Antibody recognition of a MerR-type helix-turn-helix protein

A helical surface that mixes hydrocarbon with charge poses a chemical problem. A binder must cover the nonpolar side chains while replacing the water it strips from nearby carboxylates and amines. The target here, an HTH merR-type domain-containing protein from Pseudomonadota, presents such a surface, bordered by loops, to an antibody Fv.

Target sequence: MFSIGELAKQVEIKITTIRYYEQIGLIKEPMRSLGNQRRYNEAHIKQLRFAKHARELGFTLEAISSLMEMEATAKNDCGKIDQIAKQHLQHVKDKIVLLIKLQTELERMVSGCDNKCYVIESLSDHHLCTTEHKLTVLEDSKAR

Starting antibody: VH: QVQLQQSGPELEKPGASVKISCKASGYTFTSYNINWVKQSHGKSLEWIGLIAPIFTFSSYNQKFRGKATLTVDKSSSTAYMDLLSLTSEDSAVYFCARPGNLRRGKDYWGSGTPVTVSS VL: DIELTQSPAIMSASPGEKVTMTCSASSSVDDVHWYQQKSGTSPKRWIYDTSNLSSGVPGRFSGSGSGNSYSLTISSVEAEDDATYYCQQRENGPRTFGSGTKVEIK

Structure prediction before any mutation:
Amino acid sequence: MFSIGELAKQVEIKITTIRYYEQIGLIKEPMRSLGNQRRYNEAHIKQLRFAKHARELGFTLEAISSLMEMEATAKNDCGKIDQIAKQHLQHVKDKIVLLIKLQTELERMVSGCDNKCYVIESLSDHHLCTTEHKLTVLEDSKAR
Amino acid sequence: QVQLQQSGPELEKPGASVKISCKASGYTFTSYNINWVKQSHGKSLEWIGLIAPIFTFSSYNQKFRGKATLTVDKSSSTAYMDLLSLTSEDSAVYFCARPGNLRRGKDYWGSGTPVTVSS
Amino acid sequence: DIELTQSPAIMSASPGEKVTMTCSASSSVDDVHWYQQKSGTSPKRWIYDTSNLSSGVPGRFSGSGSGNSYSLTISSVEAEDDATYYCQQRENGPRTFGSGTKVEIK
């Protein structure tokens, strides 16, 4: 049995993130001590490591929730699980293409500016640059 | 307001096929898996499988592979189950169910679709 | 596949009585879930992860157990508790349900 601090250290996940996963039901609820403190066991470690690894691979929390539900039953469907991985790989490849385009636009902003404040002005007034670009890719990256 | 509306009762002959629908409303269809459960008269509940609309991916109880096929239509928020080569042993009530989140929240079940296979 | 054996298959109780039913797993599991099904209706998840009551479930219900042995207890039954109760596991292989315990309230 672990305290939340011990658990967070062992899985290298912030306490606030662990509490959030508990709140939304992504992981099992902890037991409570006589002093009403959260107590965690090996099942929580396993769930948190699964979630952490899937987040590192770029899956959304909705996708992770779906994968956790399937995990126990998917053992006999390994070929089909590979299809999910292939779909995700293609999604990642597509995002890389978008990030390369964003890199090119930022390089143009930096190289086309002799004014020290030009980058900030370009972000605040899109019409100062002749380059068209979307910042949606950055927002999606931050939301992950 | 989450609802799972299932298609109505089916009466079929042995060897036929049937397609049962489960129309979801009141939530984002791709955010949750749909499970299918069989309940034969005088018997317990049997899990058939699930389909994950987010991946368009299905996982089956081995007992039902070749018998049941799970599909979804995301544009209509509808899950389907096809039962093939019906026999009297397929006579049952078939439920679709959407869990809450993995651990908490209210799960939601359709009202069930009775399938009767006459001999 | 993990087989869940429920006992008793049928029981009768009068309002106010304490009832306990059991669910035995053929292999050790971390948690069992319980469903309530009233005649002519769909099942409802009643208890999840062994001991957590689903929203709206009366406090007279409790669940306990670990490993191979789990139980559902109603501390003081009421007429509305007349139903069949199924345990379920979701941890290894296909999800499986117990055969059910039918509770008849007199």

All structures and binding changes described here are computed predictions, not experimental observations. Residues are numbered sequentially along each chain, not by an antibody convention. Each round makes changes to the parent, the best design so far.

Round 1. Introduced together, heavy-chain S58L and light-chain E91M give a predicted affinity that is severely compromised. Ser58 in CDR-H2 only grazes target Asp77 and Lys80, and Glu91 in CDR-L3 only grazes target Ala72. Both become nonpolar, and no reliable bound arrangement emerges. Such marginal contacts do not explain the loss, and the parent stays.

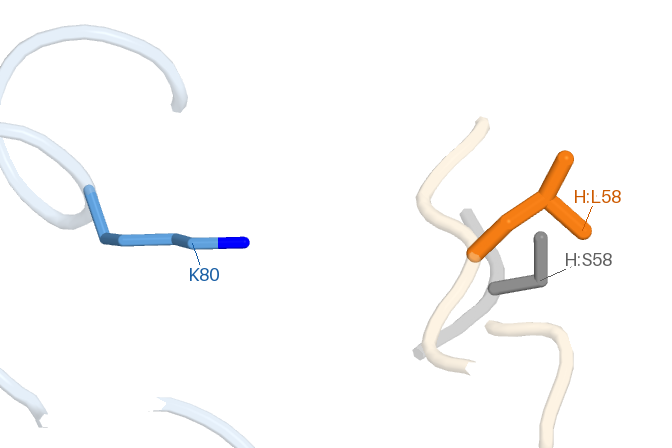
Heavy-chain S58L near target Lys80, with the old side chain gray, the new one orange and target residues blue. Dashes in these pictures mark polar contacts in a single prediction; the discussion ignores those that don't recur across predictions.

Round 2. Heavy-chain N33L with F55V greatly weakens predicted binding and leaves the docking uncertain. In the parent, Asn33 in CDR-H1 hydrogen-bonds to target Ser66 and Glu69, while Phe55 in CDR-H2 covers target Phe59, Ala63, Leu67, Met70 and Ile84. Leucine cannot supply the amide's bonds, and valine is much smaller than the ring. Either deficit could be responsible.

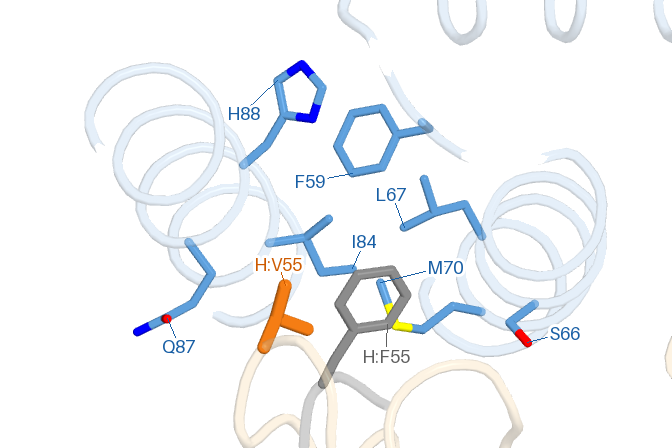
Heavy-chain F55V among target Phe59, Leu67, Met70 and Ile84.

Round 3. For heavy-chain R104G with light-chain R95F, the predicted outcome is essentially unchanged affinity. Arg104 in CDR-H3 gives up salt bridges to target Glu22 and Glu29. In CDR-L3, Phe95 trades the arginine's bridge to target Glu69 for packing against Glu69, Ala72 and Thr73, while light-chain Arg90 takes over the pairing. The lost bridges may be dispensable or compensated. The parent is kept.

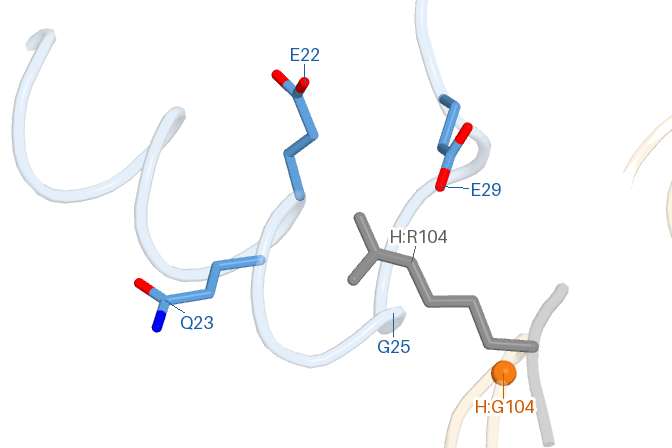
Heavy-chain R104G near target Glu22, Gln23, Gly25 and Glu29.

Round 4. Given heavy-chain N101S and R104Y, predicted binding stays level, and the parent stands. In CDR-H3, Asn101 bonds to the backbone of target Ile24, whereas Ser101 makes a main-chain bond to Gly25. Tyr104 finds no lasting partner. Removing Arg104 is again tolerated, suggesting that its salt bridges barely repay the cost of shedding water.

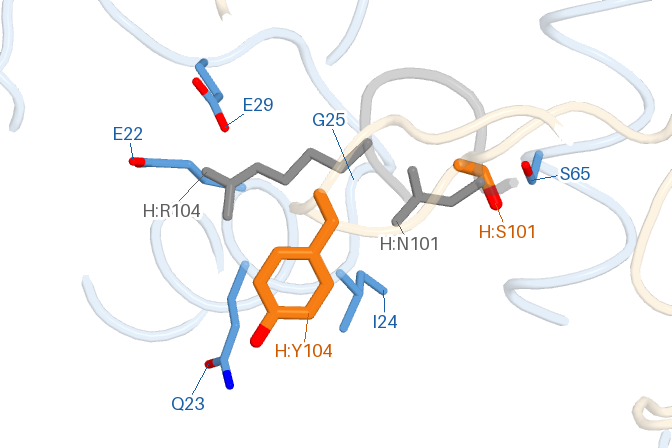
Heavy-chain N101S and R104Y near target Glu22, Ile24, Gly25 and Glu29.

Round 5. Computationally, the antibody carrying light-chain D31N and Y48K binds less favorably than the parent. Neutralizing Asp31 in CDR-L1 reduces its salt bridge with target Lys28 to a glancing contact. Framework Tyr48 packs against and hydrogen-bonds to target Glu29, but Lys48 fails to engage it despite its opposite charge. This target loop probably needs well-placed partners as well as complementary charges.

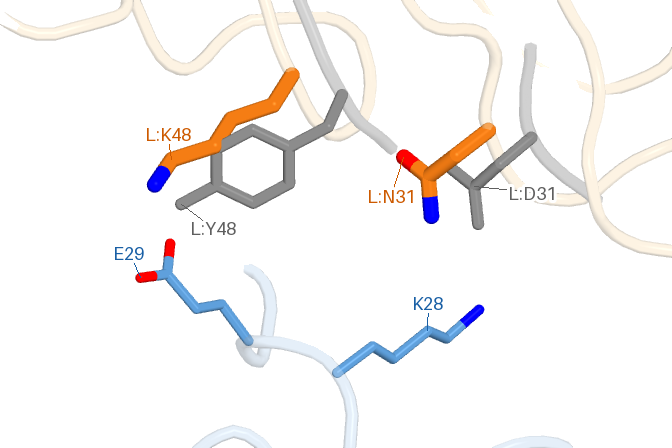
Light-chain D31N and Y48K beside target Lys28 and Glu29.

Round 6. After heavy-chain F57L and N101Q, the antibody is expected to hold the target about as tightly as the parent, which is retained. Leu57 in CDR-H2 keeps the ring's contacts with target Met70 and Ile84, exchanging Lys80 and Ile81 for Gln83. Gln101 leaves target Ile24 to bond with Ser66. Position 57 appears not to require an aromatic ring.

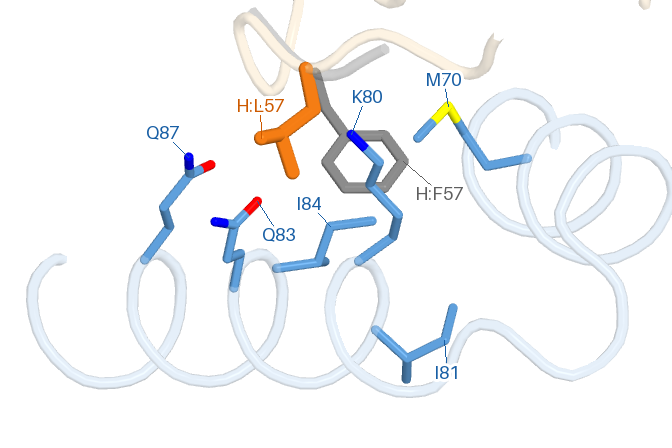
Heavy-chain F57L beside target Met70, Lys80, Gln83 and Ile84.

Round 7. Introduced into CDR-H3, heavy-chain P99G and L102P give an improved predicted affinity, and this design becomes the parent. Pro99 only brushes target Glu69, and Leu102 lies against target Leu26 and Ser65. Neither replacement makes a persistent contact, and heavy-chain Arg104 loses its bridge to target Glu29. The contacts do not explain the gain; relocating a rigid proline may favor a more suitable loop shape.

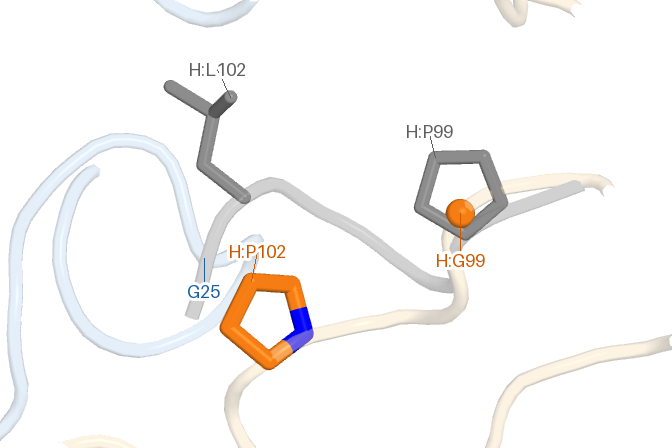
Heavy-chain P99G and L102P near target Gly25, with the old binder laid onto the new pose.

Round 8. Heavy-chain Y32H with F57I strengthens predicted binding, and both are carried forward. Position 32 in CDR-H1 has no stable target contact before or after. Ile57 keeps target Lys80 and Ile84, exchanging Met70 for Gln83, and heavy-chain Arg104 recovers its bridge to target Glu29. The branched side chain may fit this helix well, although an indirect effect of His32 cannot be excluded.

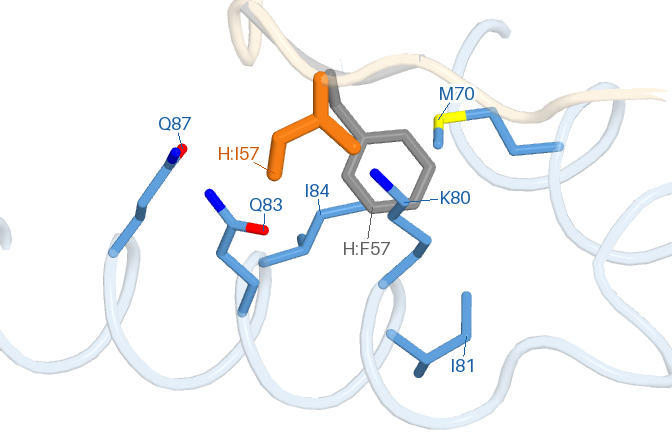
Heavy-chain F57I beside target Met70, Lys80, Gln83 and Ile84.

Round 9. For heavy-chain R103S with light-chain R95F, the predicted outcome is a gain of affinity, giving a new parent. Arg103 has no regular partner by this stage, and Ser103 merely skims the target loop around Lys28. Phe95 again lies against target Glu69, Ala72 and Thr73, with light-chain Arg90 supplying the salt bridge. Heavy-chain Thr30 and Ser31 gain bonds to target Glu62. Broader packing with preserved charge pairing plausibly helps, but R95F is part of a neutral pair in round 3 and cannot take sole credit.

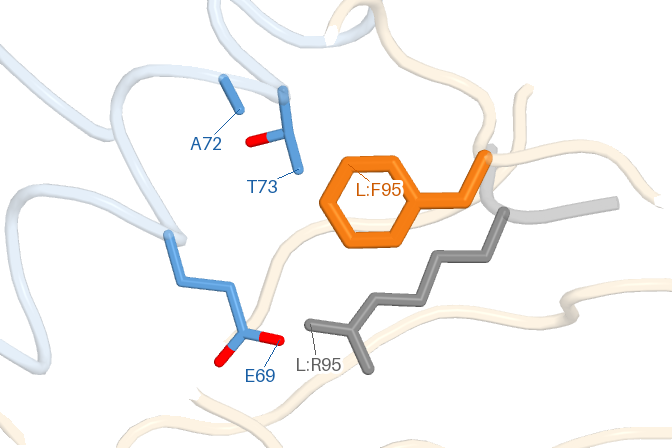
Light-chain R95F against target Glu69, Ala72 and Thr73.

Round 10. Given heavy-chain R104F and light-chain N52K, predicted binding holds level, so neither is adopted. Arg104 now simply rests on target Gly25, and the phenyl ring adds Ile24. In CDR-L2, Lys52 turns a faint contact with target Glu29 into packing and a bond to its backbone, while light-chain Asp49 leaves target Lys28. Extra contacts at this edge seem to bring little net benefit.

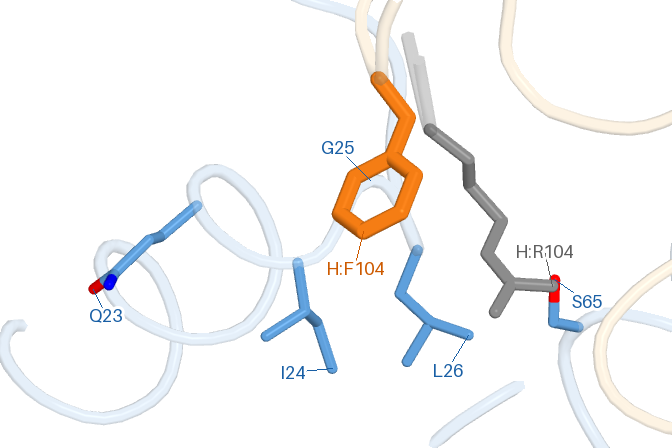
Heavy-chain R104F near target Ile24 and Gly25.

Round 11. In the computation, heavy-chain I54S with light-chain E91I binds less well than the parent. Ile54 in CDR-H2 covers target Glu62 and Ala63, which the small, polar serine no longer engages. The bonds from heavy-chain Thr30 and Ser31 to Glu62 also disappear. Light-chain position 91 hardly meets the target in either form, so lost packing is the more evident explanation, though a nonpolar residue at 91 also accompanies the loss in round 1.

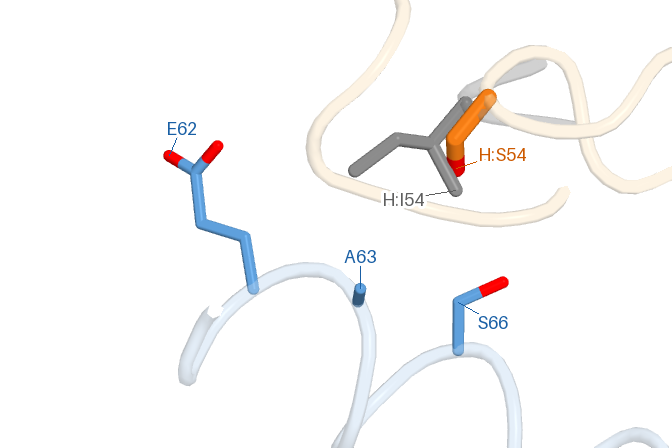
Heavy-chain I54S beside target Glu62, Ala63 and Ser66.

Round 12. After heavy-chain S31G and L50R, the modelled hold is looser than the parent's, and the antibody shifts on the target. In CDR-H1, the main-chain bond at position 31 moves from target Glu62 to Ser65. Leu50 in CDR-H2 sits against target Glu69 and Met70, whereas Arg50 reaches to Thr73 and forms a salt bridge with Asp77. Heavy-chain Asn33 and Asn35 lose their bonds to Glu69, a cost the new bridge apparently cannot repay.

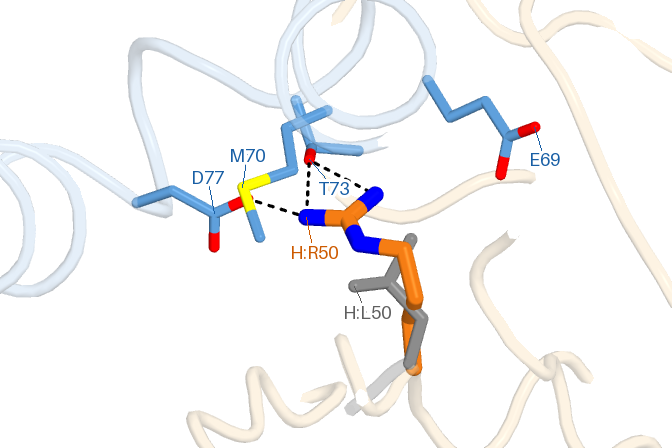
Heavy-chain L50R among target Glu69, Met70, Thr73 and Asp77.

Round 13. Introduced together, heavy-chain L50Y and light-chain N52M give a compromised predicted affinity. Tyr50 keeps target Met70 and hydrogen-bonds to Thr73, while light-chain Met52 loses the asparagine's faint contact with target Glu29. The side chains of heavy-chain Asn33 and Asn35 again release target Glu69, although other bonds to it form. With both arginine and tyrosine, extra bulk at position 50 seems to disturb this polar network.

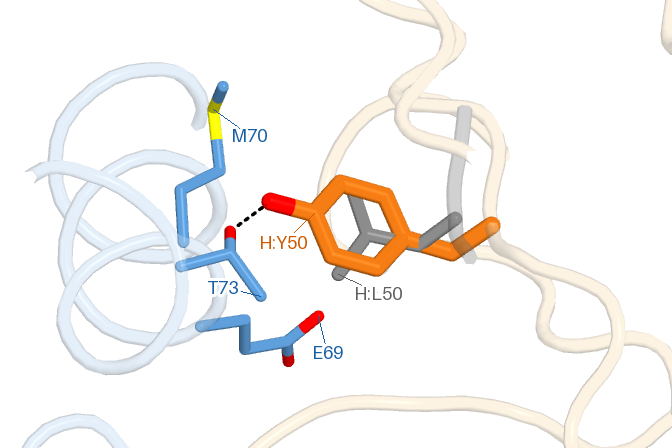
Heavy-chain L50Y among target Glu69, Met70 and Thr73.

Round 14. Light-chain D31G with G93S weakens predicted binding. Gly31 abandons the salt bridge to target Lys28, although neighboring light-chain Asp30 picks it up. Ser93 in CDR-L3 preserves the glycine's main-chain bond to target Ala72 and adds contact with Thr73, but light-chain Phe95 slips off target Glu69. An imperfect substitute bridge or crowding by the serine could each account for the decline.

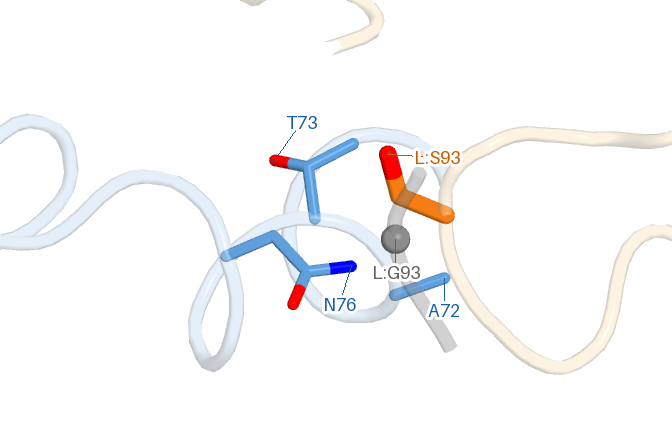
Light-chain G93S near target Ala72, Thr73 and Asn76.

Round 15. For heavy-chain I57L with light-chain G93W, the predicted outcome is a large loss of affinity. Leu57 retains target Gln83 and Ile84 but loses Met70 and Lys80, both touched by Ile57 in the current parent. Trp93 leans on target Thr73 and forfeits the main-chain bond to Ala72. Since Leu57 is tolerated in round 6, albeit in a different background, the bulky indole is the likelier cause.

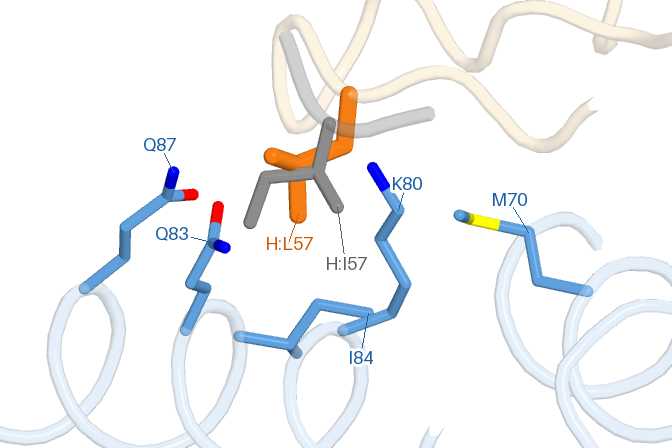
Heavy-chain I57L beside target Met70, Lys80, Gln83 and Ile84.

Round 16. Given heavy-chain S31N and F55L, predicted binding drops sharply. Asn31 still touches target Glu62, but its main-chain bond moves to Ser66. Phe55 spans target Ala63, Ser66, Leu67 and Ile84 and bonds through its backbone to Gln87, whereas Leu55 packs against only Leu67 and Gln87. Together with round 2, this suggests that smaller aliphatic groups underfill the patch, though neither round isolates position 55.

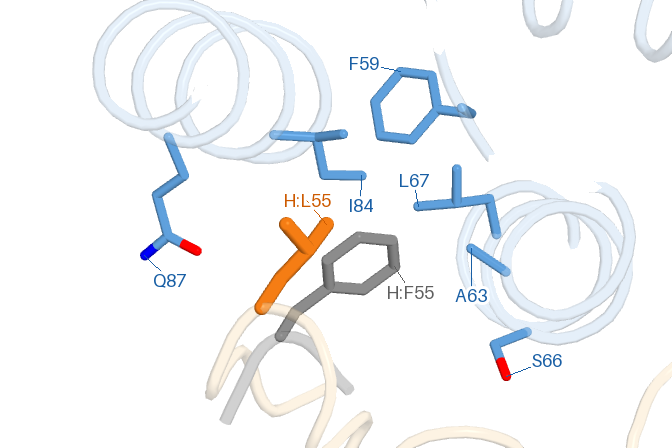
Heavy-chain F55L among target Ala63, Ser66, Leu67, Ile84 and Gln87.

The best design overall comes from round 9 and carries heavy-chain Y32H, F57I, P99G, L102P and R103S with light-chain R95F. It is predicted to bind far better than the starting antibody, and its interface is modelled with confidence.

Final antibody: VH: QVQLQQSGPELEKPGASVKISCKASGYTFTSHNINWVKQSHGKSLEWIGLIAPIFTISSYNQKFRGKATLTVDKSSSTAYMDLLSLTSEDSAVYFCARGGNPSRGKDYWGSGTPVTVSS VL: DIELTQSPAIMSASPGEKVTMTCSASSSVDDVHWYQQKSGTSPKRWIYDTSNLSSGVPGRFSGSGSGNSYSLTISSVEAEDDATYYCQQRENGPFTFGSGTKVEIK

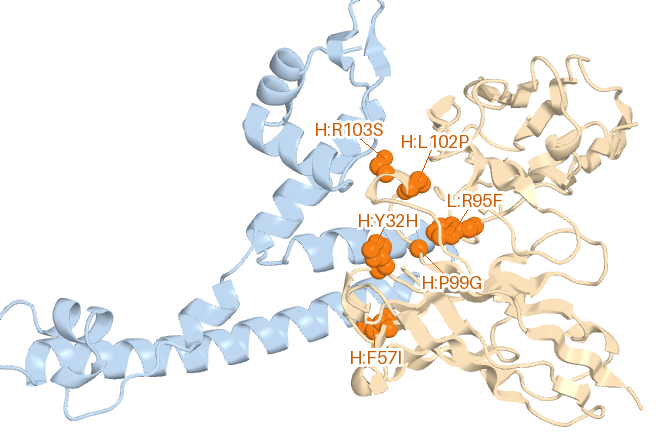
The final complex, with the target pale blue, the binder pale orange and side chains that differ from the start as orange spheres.

Because the changes come in pairs, preferences at individual positions remain inferences. Against the target's helices, the predictions favor nonpolar cover from the heavy chain: aromatic Phe55 over target Ala63, Leu67 and Ile84, flanked by branched Ile54 and Ile57, with medium-sized Leu50 on target Met70. Target Glu69 is best served by hydrogen bonds from heavy-chain Asn33 and Asn35 and a countercharge from light-chain Arg90, with light-chain Phe95 packed alongside. Light-chain Gly93 suits the close main-chain approach to target Ala72.

At the margins, the predictions favor small polar heavy-chain Thr30 and Ser31 beside target Glu62, acidic light-chain Asp31 opposite target Lys28, and light-chain Tyr48 against target Glu29. CDR-H3 does best with Gly99, Pro102 and Ser103, perhaps through its shape, while heavy-chain position 104 tolerates varied side chains. The predictions argue against shrinking heavy-chain 54 or 55, enlarging heavy-chain 50 or light-chain 93, removing the charge at light-chain 31 or 91, and gaining new contacts at the expense of the network around target Glu69.